The binder covers a surface of a DHH family phosphoesterase from Clostridioides difficile made of an exposed strand and the helices and loops around it. A 69-residue minibinder, it pairs its first strand with that target strand and lays its first helix across a largely hydrophobic patch alongside.

Target sequence: WEVQSKVSSIVLTQDMMNRNNISFNDVDGITTYTRDIKGIEVGILFKEKKQNEIKVSFRSKNYVDVSEIAKLFGGGGHVRAAGCTIRDSIDNAKKMVLEAVLKSI

Starting binder sequence: MSRAERLFEELFEEGRENGESPIELFLVVKESAAESVEASYRSEGYRVKEREPLKGDRVLIILEPRLDQ

This is the structural model for those sequences.
Amino acid sequence: WEVQSKVSSIVLTQDMMNRNNISFNDVDGITTYTRDIKGIEVGILFKEKKQNEIKVSFRSKNYVDVSEIAKLFGGGGHVRAAGCTIRDSIDNAKKMVLEAVLKSI
Amino acid sequence: MSRAERLFEELFEEGRENGESPIELFLVVKESAAESVEASYRSEGYRVKEREPLKGDRVLIILEPRLDQ
Repeated sequence: WEVQSKVSSIVLTQDMMNRNNISFNDVDGITTYTRDIKGIEVGILFKEKKQNEIKVSFRSKNYVDVSEIAKLFGGGGHVRAAGCTIRDSIDNAKKMVLEAVLKSI
Repeated sequence: MSRAERLFEELFEEGRENGESPIELFLVVKESAAESVEASYRSEGYRVKEREPLKGDRVLIILEPRLDQ
């Protein structure tokens, strides 16, 4: 059977990164791994750099141009790999980004 | 196992004491396929967090890792 829209997200607060001994700069590959989950086209990683500064990374598998999605938030990159920075709470950043991604695919 | 895979597994196993997992999947499917899709992902260790109706005959399914009990 067919899944119409296929998005994964990982949300890392400062607390989660501290609790799991995760360095902010050591998670580069996880977005690609979440994109490679069965049935997923777009993988998204939200990282809290500090309060109200959220770094968002996008990866797509086959057909979504994530650079166009990132541009909606003042970011950019490549067709399969892009990013942006959102100055808002992590919860609001997650809501806004997921809404935009789900509309695009 | 790659570093990214180990990290994903650790996040997948993390408890959800506060009611939210760091990992979520968002799937838009036809309503007629929703049950089959949910069953497939349950076999991969996910549970249905939420099912939200969308316009037409589609639904949004939100999945998160199943709590290890």

All structures and outcomes here are computed rather than measured, with each mutation's effect inferred from how a structure prediction model scores the interface. Every trial mutates the binder and is compared with the template, the best design so far.

## Trial 1: F26Y, S36A

What happens when F26Y adds a hydroxyl in the first strand and S36A removes one from the second helix?

Result: Predicted binding is about the same, and the template stays. Like phenylalanine, Y26 makes a backbone hydrogen bond to target V7 and rests on target L98, and it also reaches target L102. A36 sits against target W1, which the serine only grazed. These added contacts bring no clear benefit.

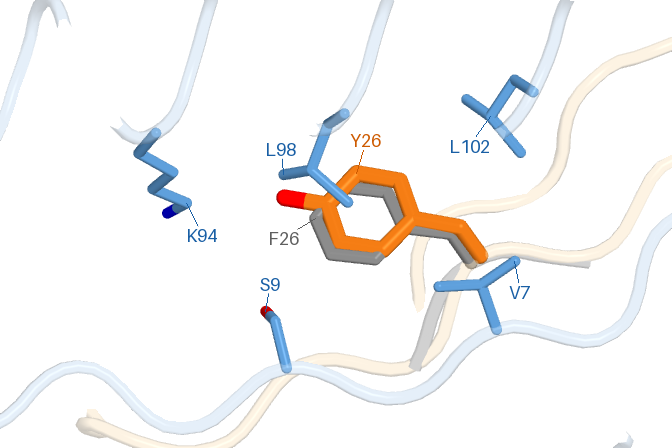
F26Y beside target V7, L98 and L102, with the old side chain gray, the new one orange and target residues blue. In every panel, a dashed line is a polar contact in that particular model; some don't hold up in repeat predictions, and the text doesn't count them.

## Trial 2: E5W, I23N

How does the binder fare with E5W in its first helix and I23N in its first strand?

Result: Computed binding goes down. W5 lies against target Y33, as the glutamate did. N23 still touches target I10 and adds hydrogen bonds to target S8 and the S9 backbone, but binder F8 loses target T34 and I37. A polar amide may suit the target's I10 poorly, though either mutation could be responsible.

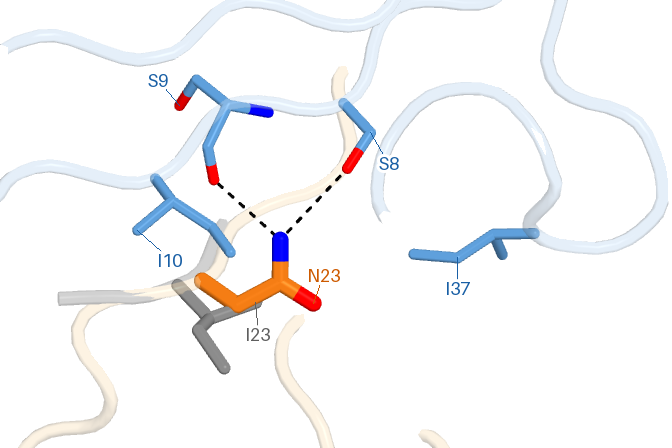
I23N with target S8, S9, I10 and I37.

## Trial 3: A4I

What does a larger, branched side chain do early in the first helix, as in A4I?

Result: The design is level with the template by the score and is not kept. Alanine touches target G29, while isoleucine extends to target I30 and Y33 too. There seems to be room for bulk here, but little need for it.

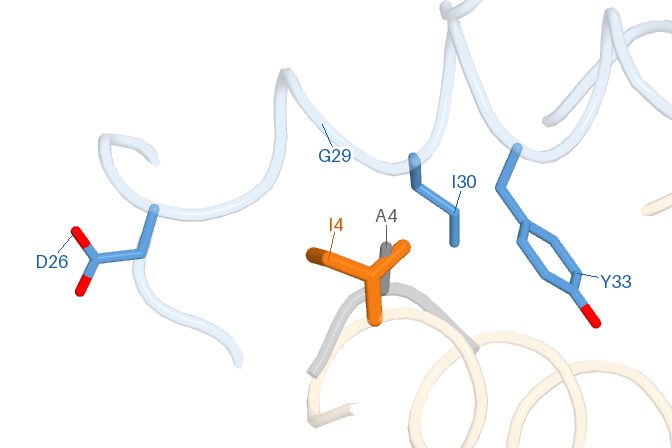
A4I with target D26, G29, I30 and Y33.

## Trial 4: V28F, S40A, L60S

What follows from combining V28F in the first strand, S40A in the second helix and L60S in the third strand?

Result: The modelled interface deteriorates. V28 makes backbone hydrogen bonds to target Q4 and S5, whereas F28 keeps only the S5 pairing as it reaches target V7 and L102. A40 cannot make serine's hydrogen bond to target K38, and S60 gives up a faint contact with target L102. The lost hydrogen bonds may outweigh the new packing, but no single mutation can be blamed.

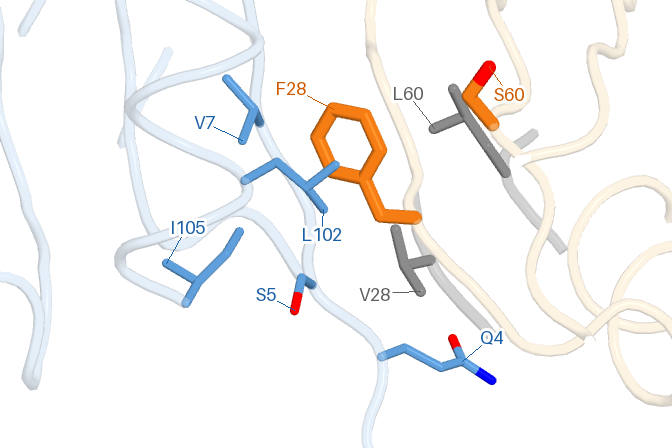
V28F and L60S with target Q4, S5, V7 and L102.

## Trial 5: L25K

How does the first strand respond to a positive charge from L25K?

Result: Predicted binding is weaker. Leucine fits against target S8, while lysine only skims target V7, S8, I37 and I40. Binder I23 also loses target I10, and binder Y41 loses its hydrogen bond to the target's K38 backbone. These mostly nonpolar surroundings probably offer a charge too little compensation for leaving water.

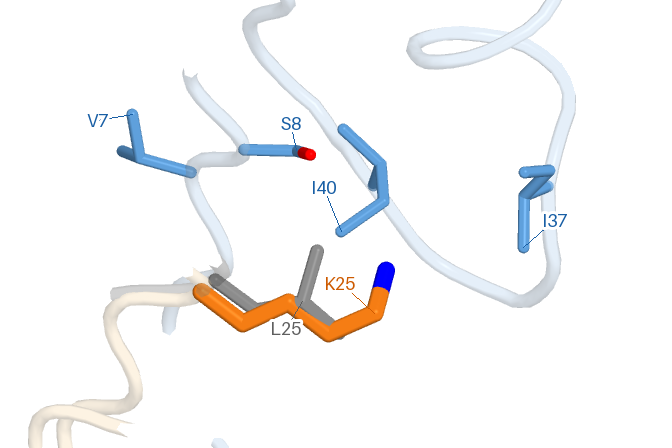
L25K with target V7, S8, I37 and I40.

## Trial 6: Y41W

What comes of exchanging one aromatic ring for another in the second helix, with Y41W?

Result: Computed binding is essentially unchanged, and tyrosine stays. Its hydrogen bond to the backbone of target K38 gives way to tryptophan's light contact with target I37 and K38, suggesting that this bond is dispensable.

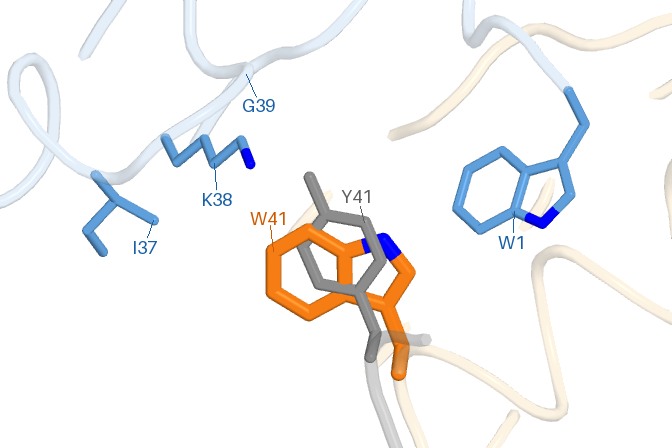
Y41W with target W1, I37, K38 and G39.

## Trial 7: I23E

What is the effect of I23E, which puts a negative charge in the first strand?

Result: This variant is expected to be a weaker binder. Isoleucine leans on target I10, but glutamate makes only glancing contact with target S8, S9 and I10. Binder F8, V28 and Y41 lose contacts too. Together with the trial containing I23N, this suggests that the position prefers a hydrophobic side chain.

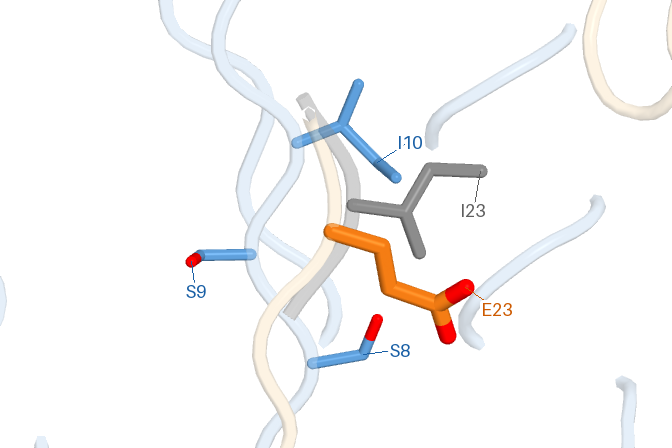
I23E with target S8, S9 and I10.

## Trial 8: L27P, V37F

How do L27P in the first strand and V37F in the second helix work together?

Result: The pair is inferior by the score. Leucine's contact with target V3 becomes marginal with proline, while F37 meets target W1 and V3 just as valine did. Proline lacks a backbone amide hydrogen and often distorts strands, a plausible cause that this trial does not isolate.

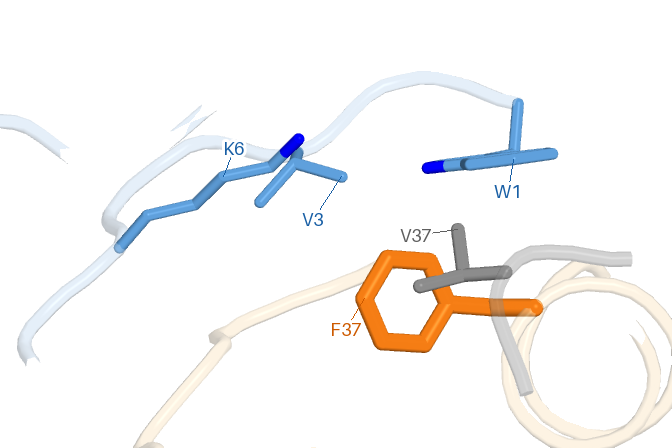
V37F with target W1, V3 and K6.

## Trial 9: P22E, V29R

What if charges flank the first strand, with P22E in the preceding loop and V29R at the far end?

Result: Predicted binding is far weaker, and the binder can no longer be placed reliably on the target. In the template, P22 makes a backbone hydrogen bond to target V11 and touches target M16, while V29 meets target V3. Charging both nonpolar contacts may unsettle the strand pairing, but there are no trustworthy new contacts to confirm this.

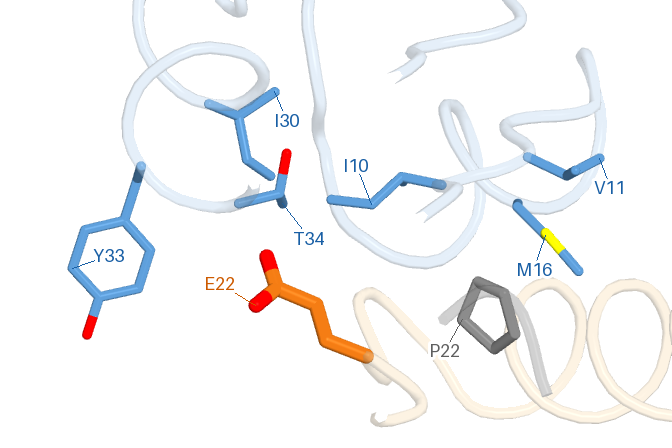
P22E, laid onto the template's pose, with target I10, V11 and M16.

## Trial 10: E24D, L25K, F26N

What happens when E24D, L25K and F26N rewrite the middle of the first strand?

Result: Computed binding goes down sharply, leaving the binder's position uncertain. The original residues pair with the backbone of target S9 and V7, form a salt bridge to target K94, and cover target S8 and L98. L25K was already unfavorable alone. A shorter acid and the loss of an aromatic ring may add to the damage.

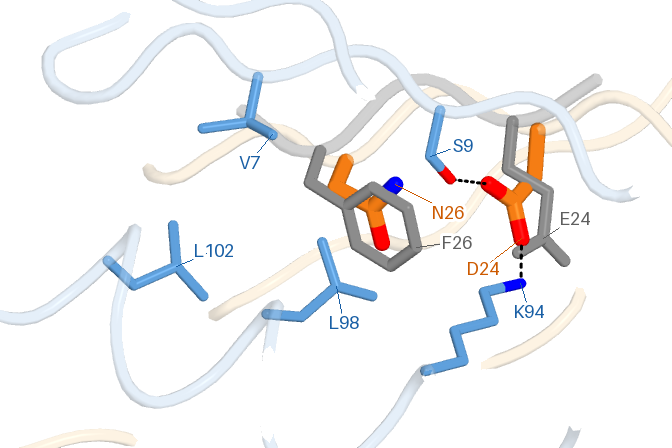
F26N and E24D with target V7, S9, K94 and L98.

## Trial 11: F26L

How does an aliphatic side chain compare with the ring in the first strand, as in F26L?

Result: The modelled interface holds steady, and the template is unchanged. L26 preserves the backbone bond to target V7 and the contact with target L98, and also touches target L102. An aromatic ring appears unnecessary here.

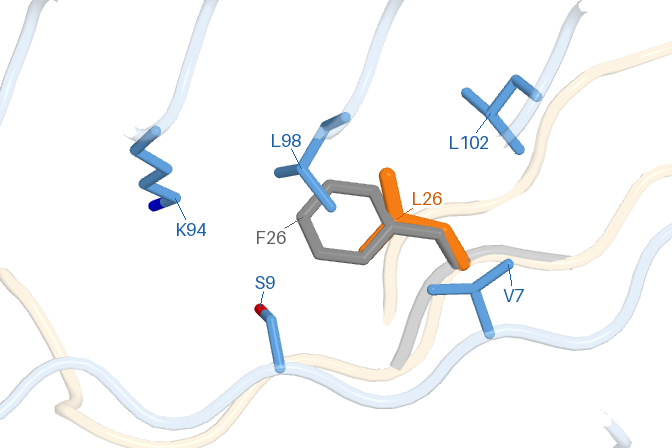
F26L with target V7, L98 and L102.

## Trial 12: F8M

What does F8M do by replacing a rigid ring with a flexible chain in the first helix?

Result: Predicted binding is stronger, and F8M enters the template. Phenylalanine touches target I10, I30, Y33, T34 and I37, of which methionine keeps only I10 and Y33. Elsewhere, binder L25 gains target I40 and binder R58 hydrogen bonds to target Q4, while binder L7 loses target V27. The contacts alone do not explain the gain, though a flexible side chain may let the binder settle more comfortably.

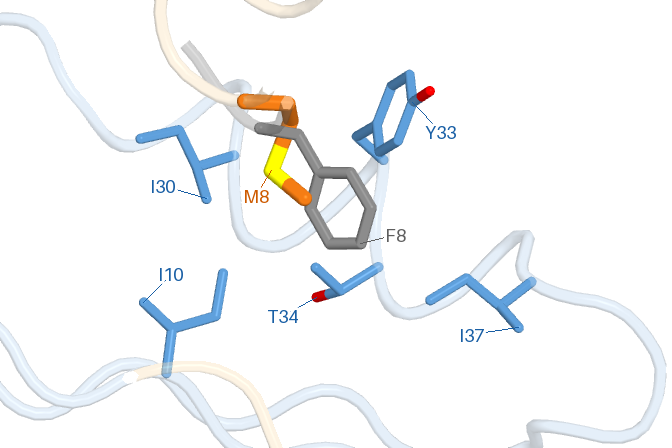
F8M with target I10, I30, Y33, T34 and I37.

## Trial 13: P22A, F26Y

How does this template take P22A in the loop together with F26Y in the first strand?

Result: The variant is expected to be a weaker binder. A22 retains the backbone bond to target V11 but loses proline's contact with target M16. Y26 keeps the contacts with target V7 and L98. Since F26Y was part of a neutral pair earlier, suspicion falls on P22A.

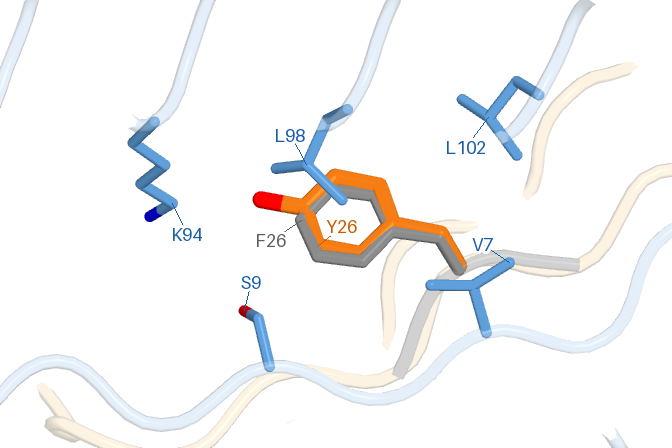
F26Y with target V7, S9 and L98.

## Trial 14: E10I, A33E

What results when E10I removes an acid from the first helix and A33E adds one to the second?

Result: Computed binding goes up, and both mutations join F8M in the template. The new isoleucine rests against target N20, which glutamate hardly reached. E33 brushes target E2, where alanine had no lasting contact. Binder L7 and L11 also regain target V27 and I10, respectively. A better seated first helix could explain this, although the two mutations are not separated.

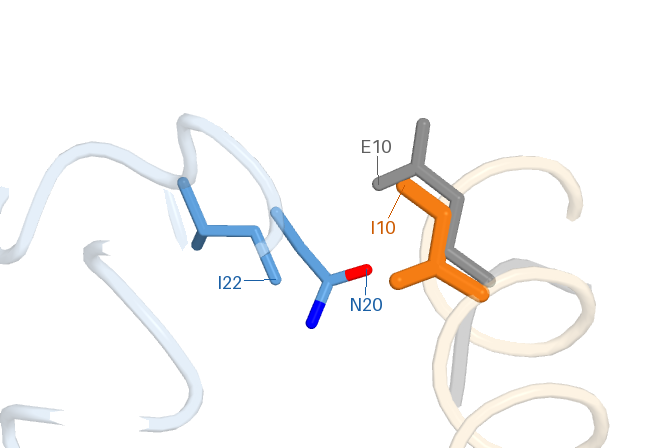
E10I with target N20 and I22.

## Trial 15: F26H, L27F, Y46W

What do three different rings bring, with F26H and L27F in the first strand and Y46W in the second?

Result: The modelled interface improves, and all three are carried forward. H26 keeps the backbone bond to target V7 and the contact with target L98, trading target L102 for a hydrogen bond to target S9. F27 lies against target K6 and I40, and W46 against target I37, where their predecessors made only slight contact. The polar bond and fuller packing may both help, but the credit belongs to the set.

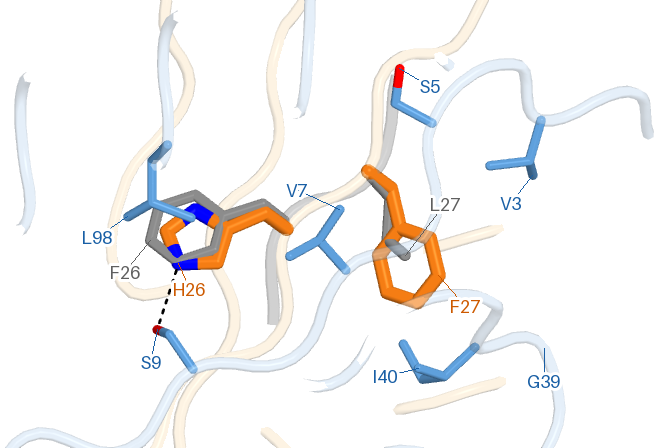
F26H and L27F with target V7, S9, I40 and L98.

## Trial 16: P22A, Y41R

What happens when P22A in the loop accompanies Y41R in the second helix?

Result: By the score, this design is inferior to the template. A22 keeps proline's contacts with target V11 and M16. R41 still hydrogen bonds to the backbone of target K38 but loses tyrosine's contact with target W1, and binder L25 parts from target I37. Either mutation could contribute.

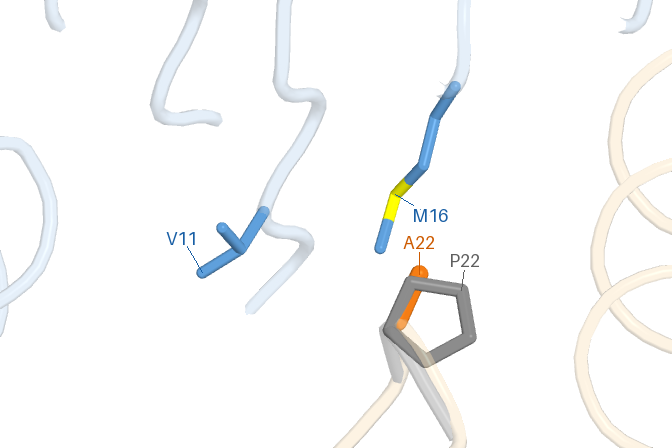
P22A with target V11 and M16.

## Trial 17: P22A

What does the loop mutation P22A do by itself?

Result: Predicted binding is weaker, so proline stays. Alanine retains both the backbone bond to target V11 and the contact with target M16, leaving the decline unexplained by contacts. Proline's rigidity may hold the loop ready for strand pairing, which would fit the poorer outcome of every variant that replaces it.

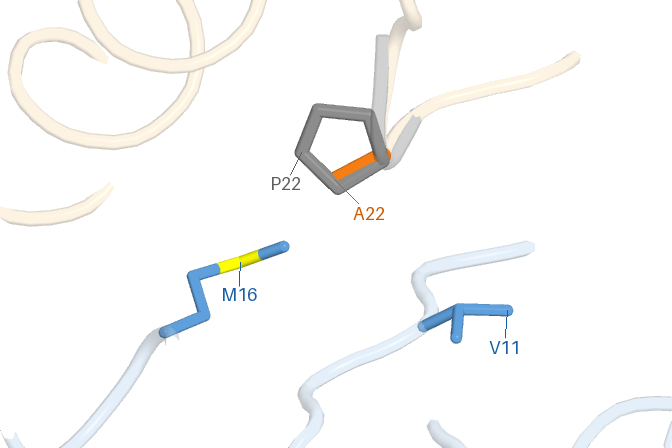
P22A beside target V11 and M16.

## What this target wants

The best design is the template from trial 15, carrying F8M, E10I, F26H, L27F, A33E and Y46W. Its predicted binding is far stronger than that of the starting design, and its interface is modelled with confidence.

Final binder sequence: MSRAERLMEILFEEGRENGESPIELHFVVKESEAESVEASYRSEGWRVKEREPLKGDRVLIILEPRLDQ

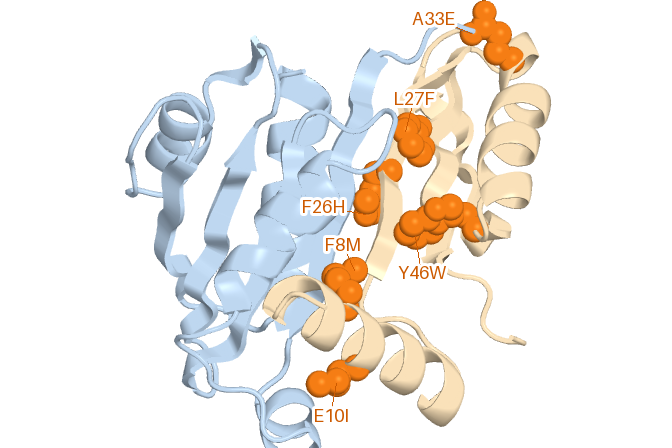
The whole final complex, with the target pale blue, the binder pale orange and side chains that differ from the start as orange spheres.

The predictions favor a binder strand whose backbone pairs with target Q4, S5, V7 and S9, entered through a proline at binder position 22 beside target V11 and M16. They favor hydrophobic side chains at binder positions 23 and 25, and the best design retains E24 opposite target K94 and valines at 28 and 29. Binder position 26 accepts several side chains that cover target L98. Histidine there, bonding to target S9, is favored as a set with binder F27 and W46, whose rings cover target I40 and I37.

On the binder's first helix, the preferred face is largely aliphatic. L7, M8 and L11 cover the patch around target I10, I30 and Y33, with methionine preferred to phenylalanine, while binder E14 forms a salt bridge to target R19. Isoleucine at binder position 10 is favored together with glutamate at 33.

The predictions argue against replacing binder P22 or placing charges at 23 and 25. Less certainly, because these came in combinations, they discourage proline within the strand, a bulky ring at 28, arginine at 29, and short polar replacements at 24 and 26. Extra contacts alone are no assurance of stronger predicted binding.